Nanobody mutations against the bacterial TPR repeat-containing protein YrrB

Target, YrrB: MEGAQAGDAFTEMLQKGSHAVQQRRLDVAVPLLEQAVQLRPDSFEARFWLGAAYALLERWDDAAQQLERARDLNPHAPTVWFNLGVVYWRLQRVGEAVDCFEATLQLDPNHQGAKRALATIVQSRVDTELTPL

Starting nanobody: QLQLVESGGGLVQPGGSLRLSCEASGFSVSTSSIYWYRQAPGKQRELVAFITSGGSTEYADSVKGRFTISRDNAKNTVYLQMNSLRPEDTAIYYCAKLIKLPNDVETYWGKGTPVTVSS

Modelled complex:
């Protein structure tokens, strides 16, 4: 009974927090998801949604920390690799971003965001590699 | 020691076909994404197609349905099959690979192989 009530609290915080992220109500989302992570530090879902919330707030270092833990908890989720790649890219950690986008495509070969990100990164290097010979 | 060597370019009539090869050395094509770019006279280089280490492929809209990228791991070579060629496909074609740096990437380019589509 009491254990079921504690599990219900975590589930409610996670569900309300993730819904708030999707609605871009980040002032609501972050406290709920921080509490969810405190209740279950090994929850992939809580870590992922908190990382996404931090990324939407442009708190890139905080986002990377949460998404790195989410990746470690479930390295087979393409969405965590993609989001981590975006965060690394915003942190100017472009080599690590490329690794994440390639991991995304190994898990989901049709992931359009990762394809576009890799194409954009390669294209941005064209001008630096073209010298008249 | 890293090298990318393109070959297979030449002169072809509109509607014709060519197969370009990009032979790699110093790394395995099975562990890296390989990109085909082209540069037409007076234009910037543009992406044509790429294949990831996992085998996922992507194409520029201008070549979809006409060009196919593929990989032969045993020969350490990536191919670009170009069908239904048009005069606007005339360009120098380059294969490329990203080189990872601690906080960035740079692009290694092959020397290019010229393709001319002319009647």
């Amino acid at each position: 009974m009491e254990g079921a009530q504690a599990g219900d609290a975590f589930t409610e915080m996670l569900q309300k927090g993730s819904h708030a992220v999707q609605q871009r109500r980040l002032d609501v989302a972050v406290p709920l998801l921080e509490q969810a992570v405190q209740l279950r530090p090994d929850s992939f879902e809580a870590r992922f949604w908190l990382g996404a919330a931090y990324a939407l707030l442009e708190r890139w270092d905080d986002a990377a920390q949460q998404l790195e833990r989410a990746r470690d908890l479930n390295p087979h989720a393409p969405t965590v690799w993609f989001n981590l790649g975006v965060v690394y890219w915003r942190l100017q950690r472009v080599g690590e971003a490329v690794d994440c986008f390639e991991a995304t495509l190994q898990l989901d070969p049709n992931h359009q965001g990762a394809k576009r990100a890799l194409a954009t990164i390669v294209q941005s290097r064209v001008d630096t590699e073209l010298t008249p010979l | 020691q890293l090298q990318l060597v393109e070959s297979g370019g030449g002169l072809v009539q509109p509607g014709g076909s060519l197969r370009l090869s990009c032979e790699a050395s110093g790394f395995s094509v099975s562990t890296s994404s390989i990109y085909w770019y082209r540069q037409a006279p007076g234009k910037q280089r543009e992406l044509v197609a790429f294949i990831t280490s996992g085998g996922s492929t992507e194409y520029a809209d201008s070549v979809k349905g006409r060009f196919t990228i593929s990989r032969d791991n045993a020969k350490n070579t990536v191919y670009l099959q170009m069908n239904s060629l048009r005069p606007e496909d005339t360009a120098i074609y380059y294969c490329a690979k990203l080189i990872k740096l601690p906080n960035d990437v740079e692009t290694y380019w092959g020397k290019g192989t010229p393709v001319t589509v002319s009647s």

All structures and changes in binding described here are computed predictions that no measurement has confirmed.

What does L101->S do in the nanobody's CDR3, where the leucine has no lasting contact with the target?

Prediction: The mutant is about as good a predicted binder as its parent, the best design so far, and is not kept. The serine grazes target G95, while nanobody Y37 and S53 lose hydrogen bonds to the target's Q123 backbone and Q106, respectively. The leucine probably contributes little.

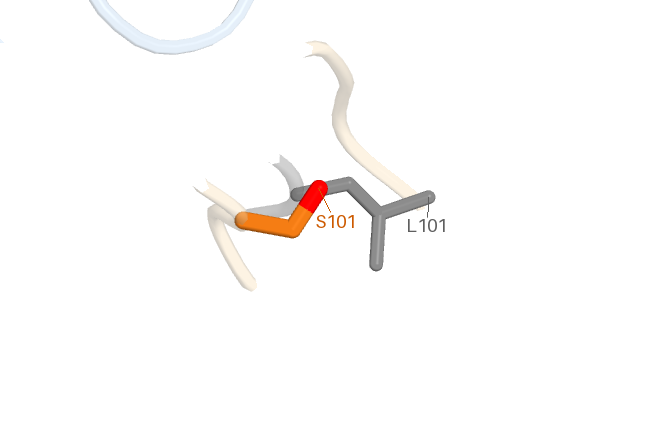
L101->S, with the old side chain gray and the new one orange; target residues, blue in other close-ups, are too distant to draw. Only one of the repeated predictions is pictured each time, with dashes for its possible hydrogen bonds; the text counts only contacts that most of the models share.

In CDR3, V105 rests against target V94 and R125, with a backbone hydrogen bond to the latter, and T107 lies against target E129. How does V105->A/T107->L fare?

Prediction: It is a far poorer predicted binder, with no reliable placement on the target. Alanine may leave a hydrophobic gap, or leucine may crowd the helix, but the effects cannot be separated.

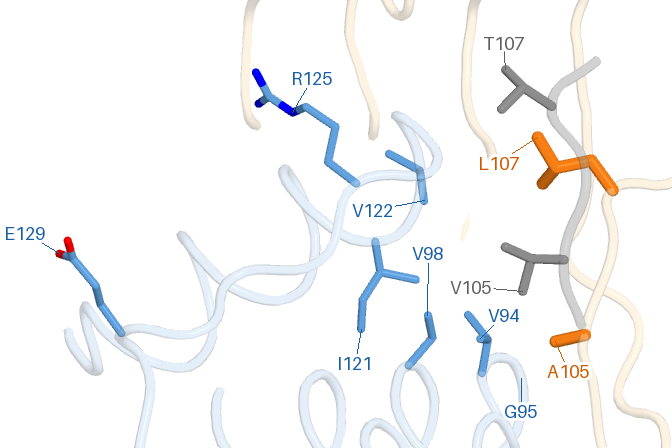
V105->A/T107->L with target V94, R125, E129 and their neighbors.

T52 in CDR2 only brushes target L105. What follows from T52->D?

Prediction: A much poorer predicted binder results, and its position is uncertain. A carboxylate may be costly to shield from water beside a nonpolar leucine.

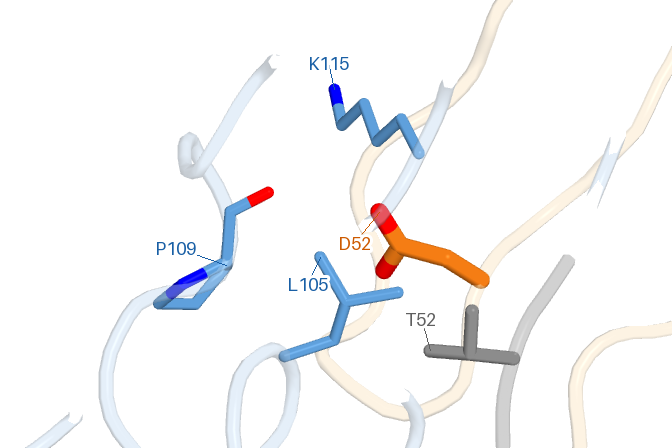
T52->D with target L105, P109 and K115.

K100 in CDR3 lies against target D99 and forms a salt bridge with it. What is the effect of K100->H?

Prediction: This mutant is a far poorer predicted binder, without a dependable model of the complex. Histidine is shorter and mostly uncharged at neutral pH, so it probably cannot sustain the bridge.

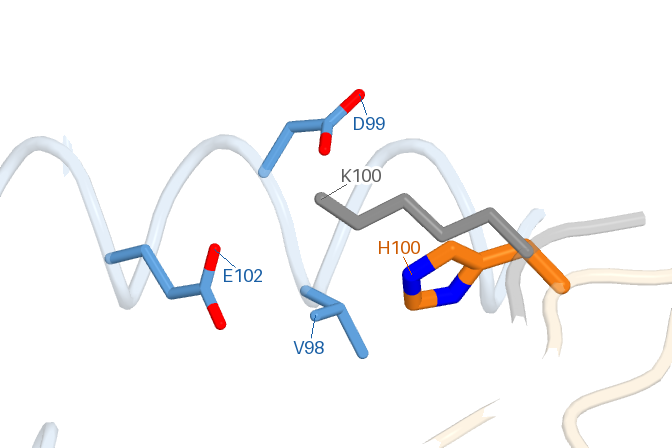
K100->H laid onto the parent's pose, with target V98, D99 and E102.

What if K100->F puts a phenyl ring in place of that lysine beside target D99?

Prediction: Phenylalanine also makes a much poorer predicted binder that cannot be placed reliably. Both replacements suggest that this acidic patch favors a long, positively charged side chain.

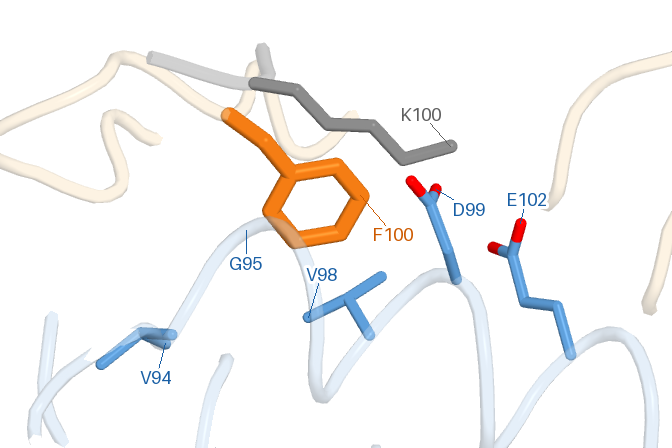
K100->F laid onto the parent's pose, with target V98, D99, E102 and their neighbors.

G54 in CDR2 makes faint contact with target Q106. How does G54->L compare with the parent?

Prediction: It is a poorer predicted binder by a wide margin, and no clear binding mode emerges. The loop may lack room for leucine or need backbone angles that glycine adopts more easily.

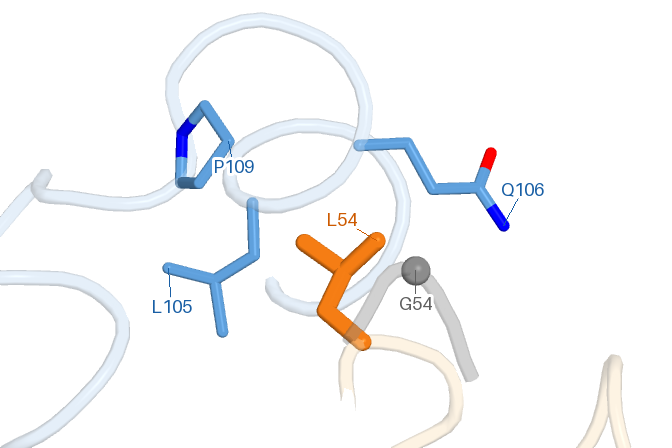
G54->L with target L105, Q106 and P109.

What happens with V105->D, which replaces the CDR3 valine nestled against target V94 and R125?

Prediction: The result is a far poorer predicted binder with no trustworthy arrangement. Although aspartate could in principle pair with arginine, the site probably needs a nonpolar group against target V94, which would also fit the earlier alanine-containing mutant.

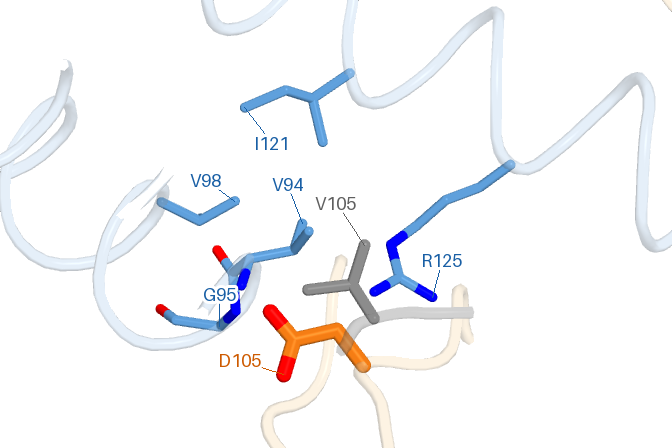
V105->D with target V94, G95, V98, I121 and R125.

What does G54->R do, giving a long, charged side chain to the CDR2 position that skims target Q106?

Prediction: Arginine yields a much poorer predicted binder, again with no settled position. Since nonpolar and charged replacements fare alike, size or backbone shape is the likelier cause.

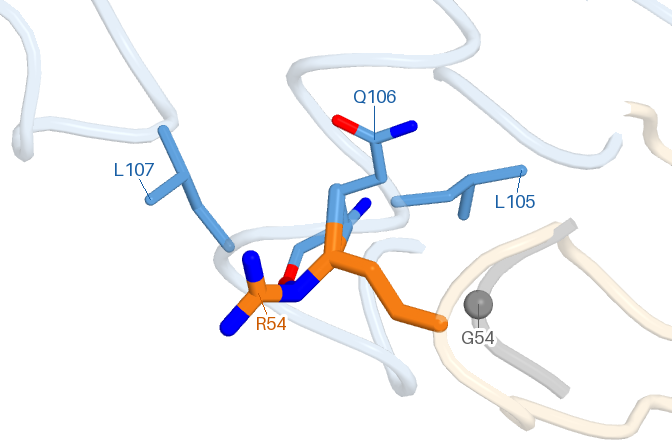
G54->R with target L105, Q106 and L107.

F50 in CDR2 leans on target K115, and N103 in CDR3 lightly touches target Q92 through G95. What comes of F50->Y/N103->Q?

Prediction: Mutant and parent are comparable predicted binders, so the parent stays. Y50 keeps the contact with target K115 and adds a hydrogen bond to its backbone, while the new glutamine remains peripheral. Nanobody Y37 loses its bond to the target Q123 backbone, perhaps offsetting the gain.

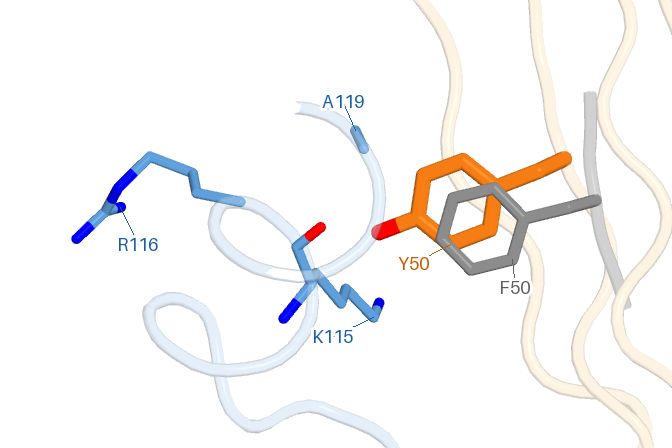
F50->Y with target K115, R116 and A119.

T57 in CDR2 hydrogen-bonds through its backbone to target K115, and E106 in CDR3 sits near the similarly charged target E129. How does T57->D/E106->Y turn out?

Prediction: It is a better predicted binder and becomes the parent. D57 keeps the backbone bond, and Y106 grazes target T128. The backbones of nanobody L101 and target G95 now hydrogen-bond, though nanobody Y37 and S53 lose bonds to the target's Q123 backbone and Q106. Relief of charge repulsion may help, as may an acid near target K115, but neither mutation is tested alone.

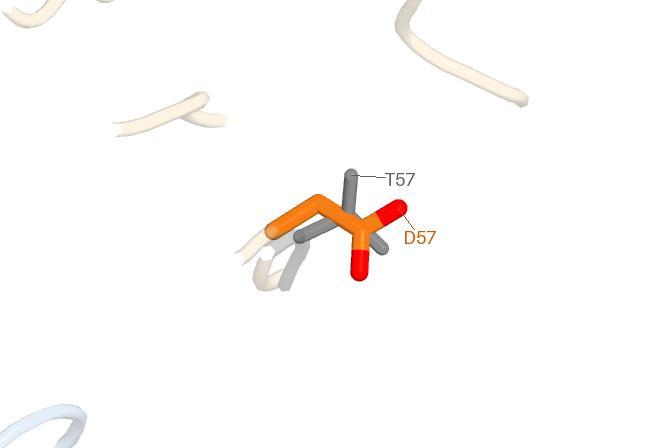
T57->D, with no target residue near enough to draw.

T31 in CDR1 has no persistent contact with the target. What does T31->N change?

Prediction: The mutant is neither a better nor a poorer predicted binder to any clear degree, and is set aside. Asparagine finds no steady partner either, suggesting that the position lies outside the interface.

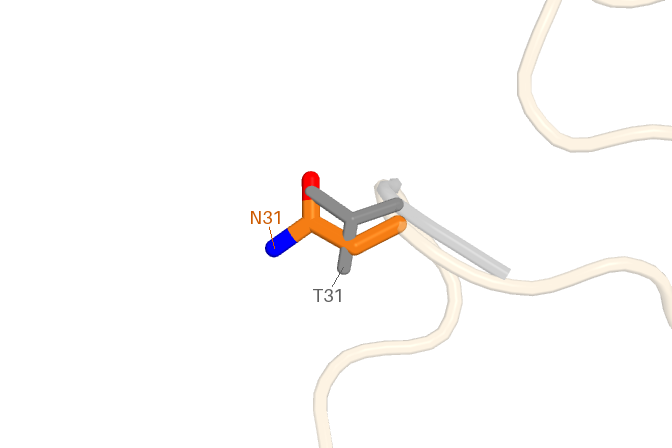
T31->N, with no target residue near enough to draw.

S56 in CDR2 sits against target P109 and hydrogen-bonds to its backbone. What is the outcome of S56->G?

Prediction: Glycine gives a better predicted binder, which is carried forward. G56 only brushes target P109 and N110, but the nanobody shifts. Its S30 and S33 backbones gain hydrogen bonds to target Q106 and E102, respectively, and its Y37 gains one to target Q123. Its Y37 and R45 lose bonds to the target's V122 backbone and Q123, and its L47 leaves target A119. A smaller, more flexible residue may let the loops settle more favorably.

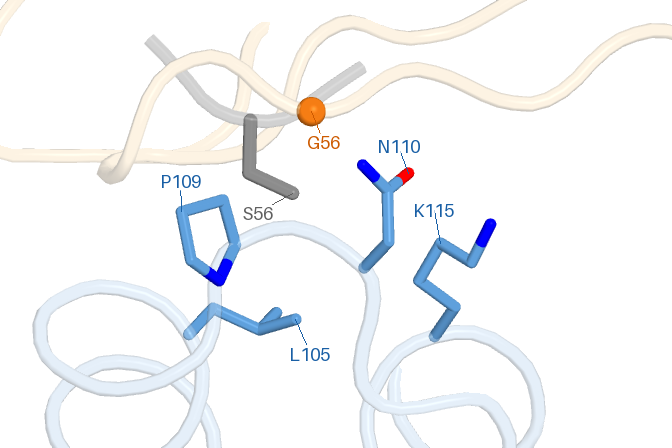
S56->G with target L105, P109, N110 and K115.

In this parent, T107 of CDR3 makes only glancing contact with target V122, R125 and E129. What about T107->V?

Prediction: This is a better predicted binder and the new parent. Both V107 and nanobody V105 now press against target R125, while nanobody E58 loses its close packing with target K115. Exchanging a hydroxyl for a methyl probably suits the arginine's hydrocarbon stem while adding little bulk.

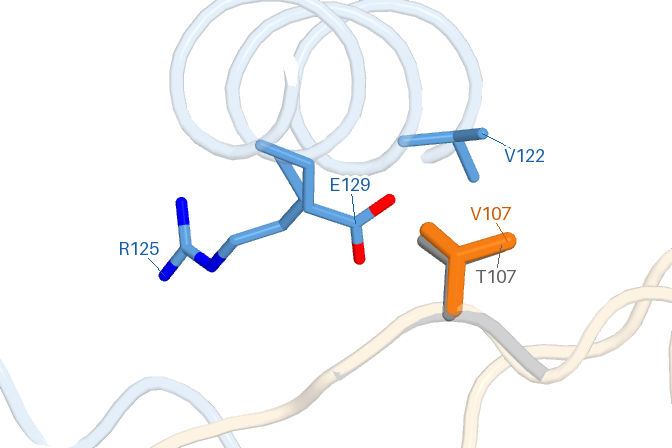
T107->V with target V122, R125 and E129.

G55 in CDR2 just reaches target P109. How does G55->P perform?

Prediction: It is a far poorer predicted binder, so the parent stands. Proline fits against target P109, but nanobody S30 and T52 lose hydrogen bonds to target Q106 and the P109 backbone, and nanobody Q44 parts from target L130. The rigid ring may distort the turn.

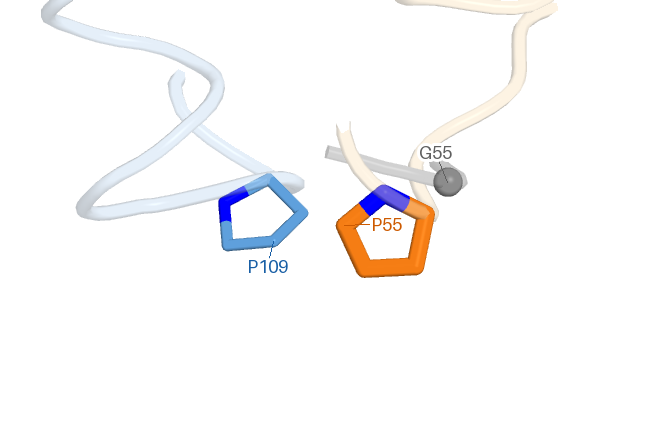
G55->P with target P109.

What does G56->I do where the CDR2 glycine lightly touches target P109 and N110?

Prediction: The mutant is a much poorer predicted binder. Isoleucine rests on target P109, but nanobody S30 loses its bond to target Q106, and nanobody Q44 and F50 lose packing against target L130 and K115. With glycine favored over both serine and isoleucine, a side chain here seems to hinder the wider fit.

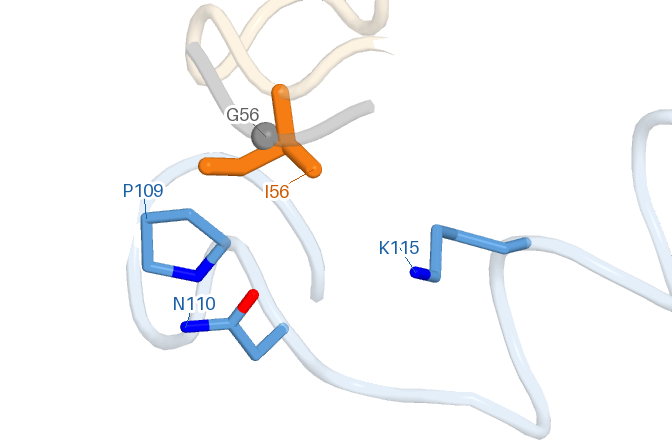
G56->I with target P109, N110 and K115.

Y35 in CDR1 lies against target V122, and F50 in CDR2 against target K115 and A119. What results from Y35->N/F50->Y?

Prediction: The pair makes a far poorer predicted binder, with no reliable bound structure. Because F50->Y is tolerated in an earlier mutant, loss of the ring at nanobody position 35 is the likelier cause, although the parent differs and Y35->N is not tested alone.

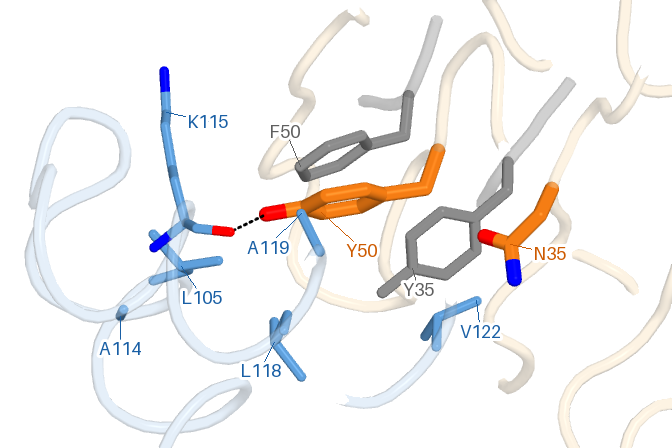
Y35->N/F50->Y with target K115, A119, V122 and their neighbors.

The best design overall carries S56->G/T57->D/E106->Y/T107->V. It is a far better predicted binder than the starting nanobody, and its interface is modelled with confidence.

Final nanobody: QLQLVESGGGLVQPGGSLRLSCEASGFSVSTSSIYWYRQAPGKQRELVAFITSGGGDEYADSVKGRFTISRDNAKNTVYLQMNSLRPEDTAIYYCAKLIKLPNDVYVYWGKGTPVTVSS

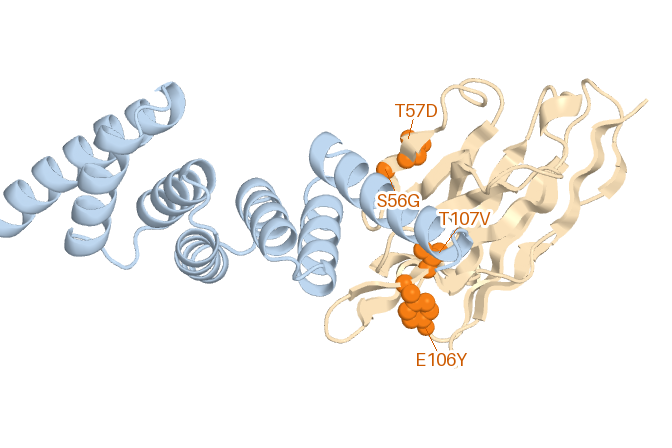
The final complex, with the target pale blue, the nanobody pale orange and side chains that differ from the start as orange spheres.

Against YrrB, the predictions favor a nonpolar center bordered by complementary charges. Aromatic Y35, Y37 and W109 and aliphatic L98 of the nanobody cover target V98, I121, V122 and V126, while its F50 ring meets target K115 and A119. Compact valines at nanobody positions 105 and 107 suit the surface formed by target V94 and R125. Around these, nanobody K100, D104 and E58 form salt bridges with target D99, R125 and K115, respectively.

The predictions also favor small residues in CDR1 and CDR2. Nanobody S33 and S53 hydrogen-bond to target E102, and its T52 to the target P109 backbone. Glycines at nanobody positions 54 to 56 appear to let the loop lie close, with its G54 and D57 backbones bonding to the target. The changes to avoid are bulk or rigidity in that turn, aspartate at 52 or 105, loss of the positive charge at 100, probably loss of the ring at 35, and possibly an acid at 106 near target E129.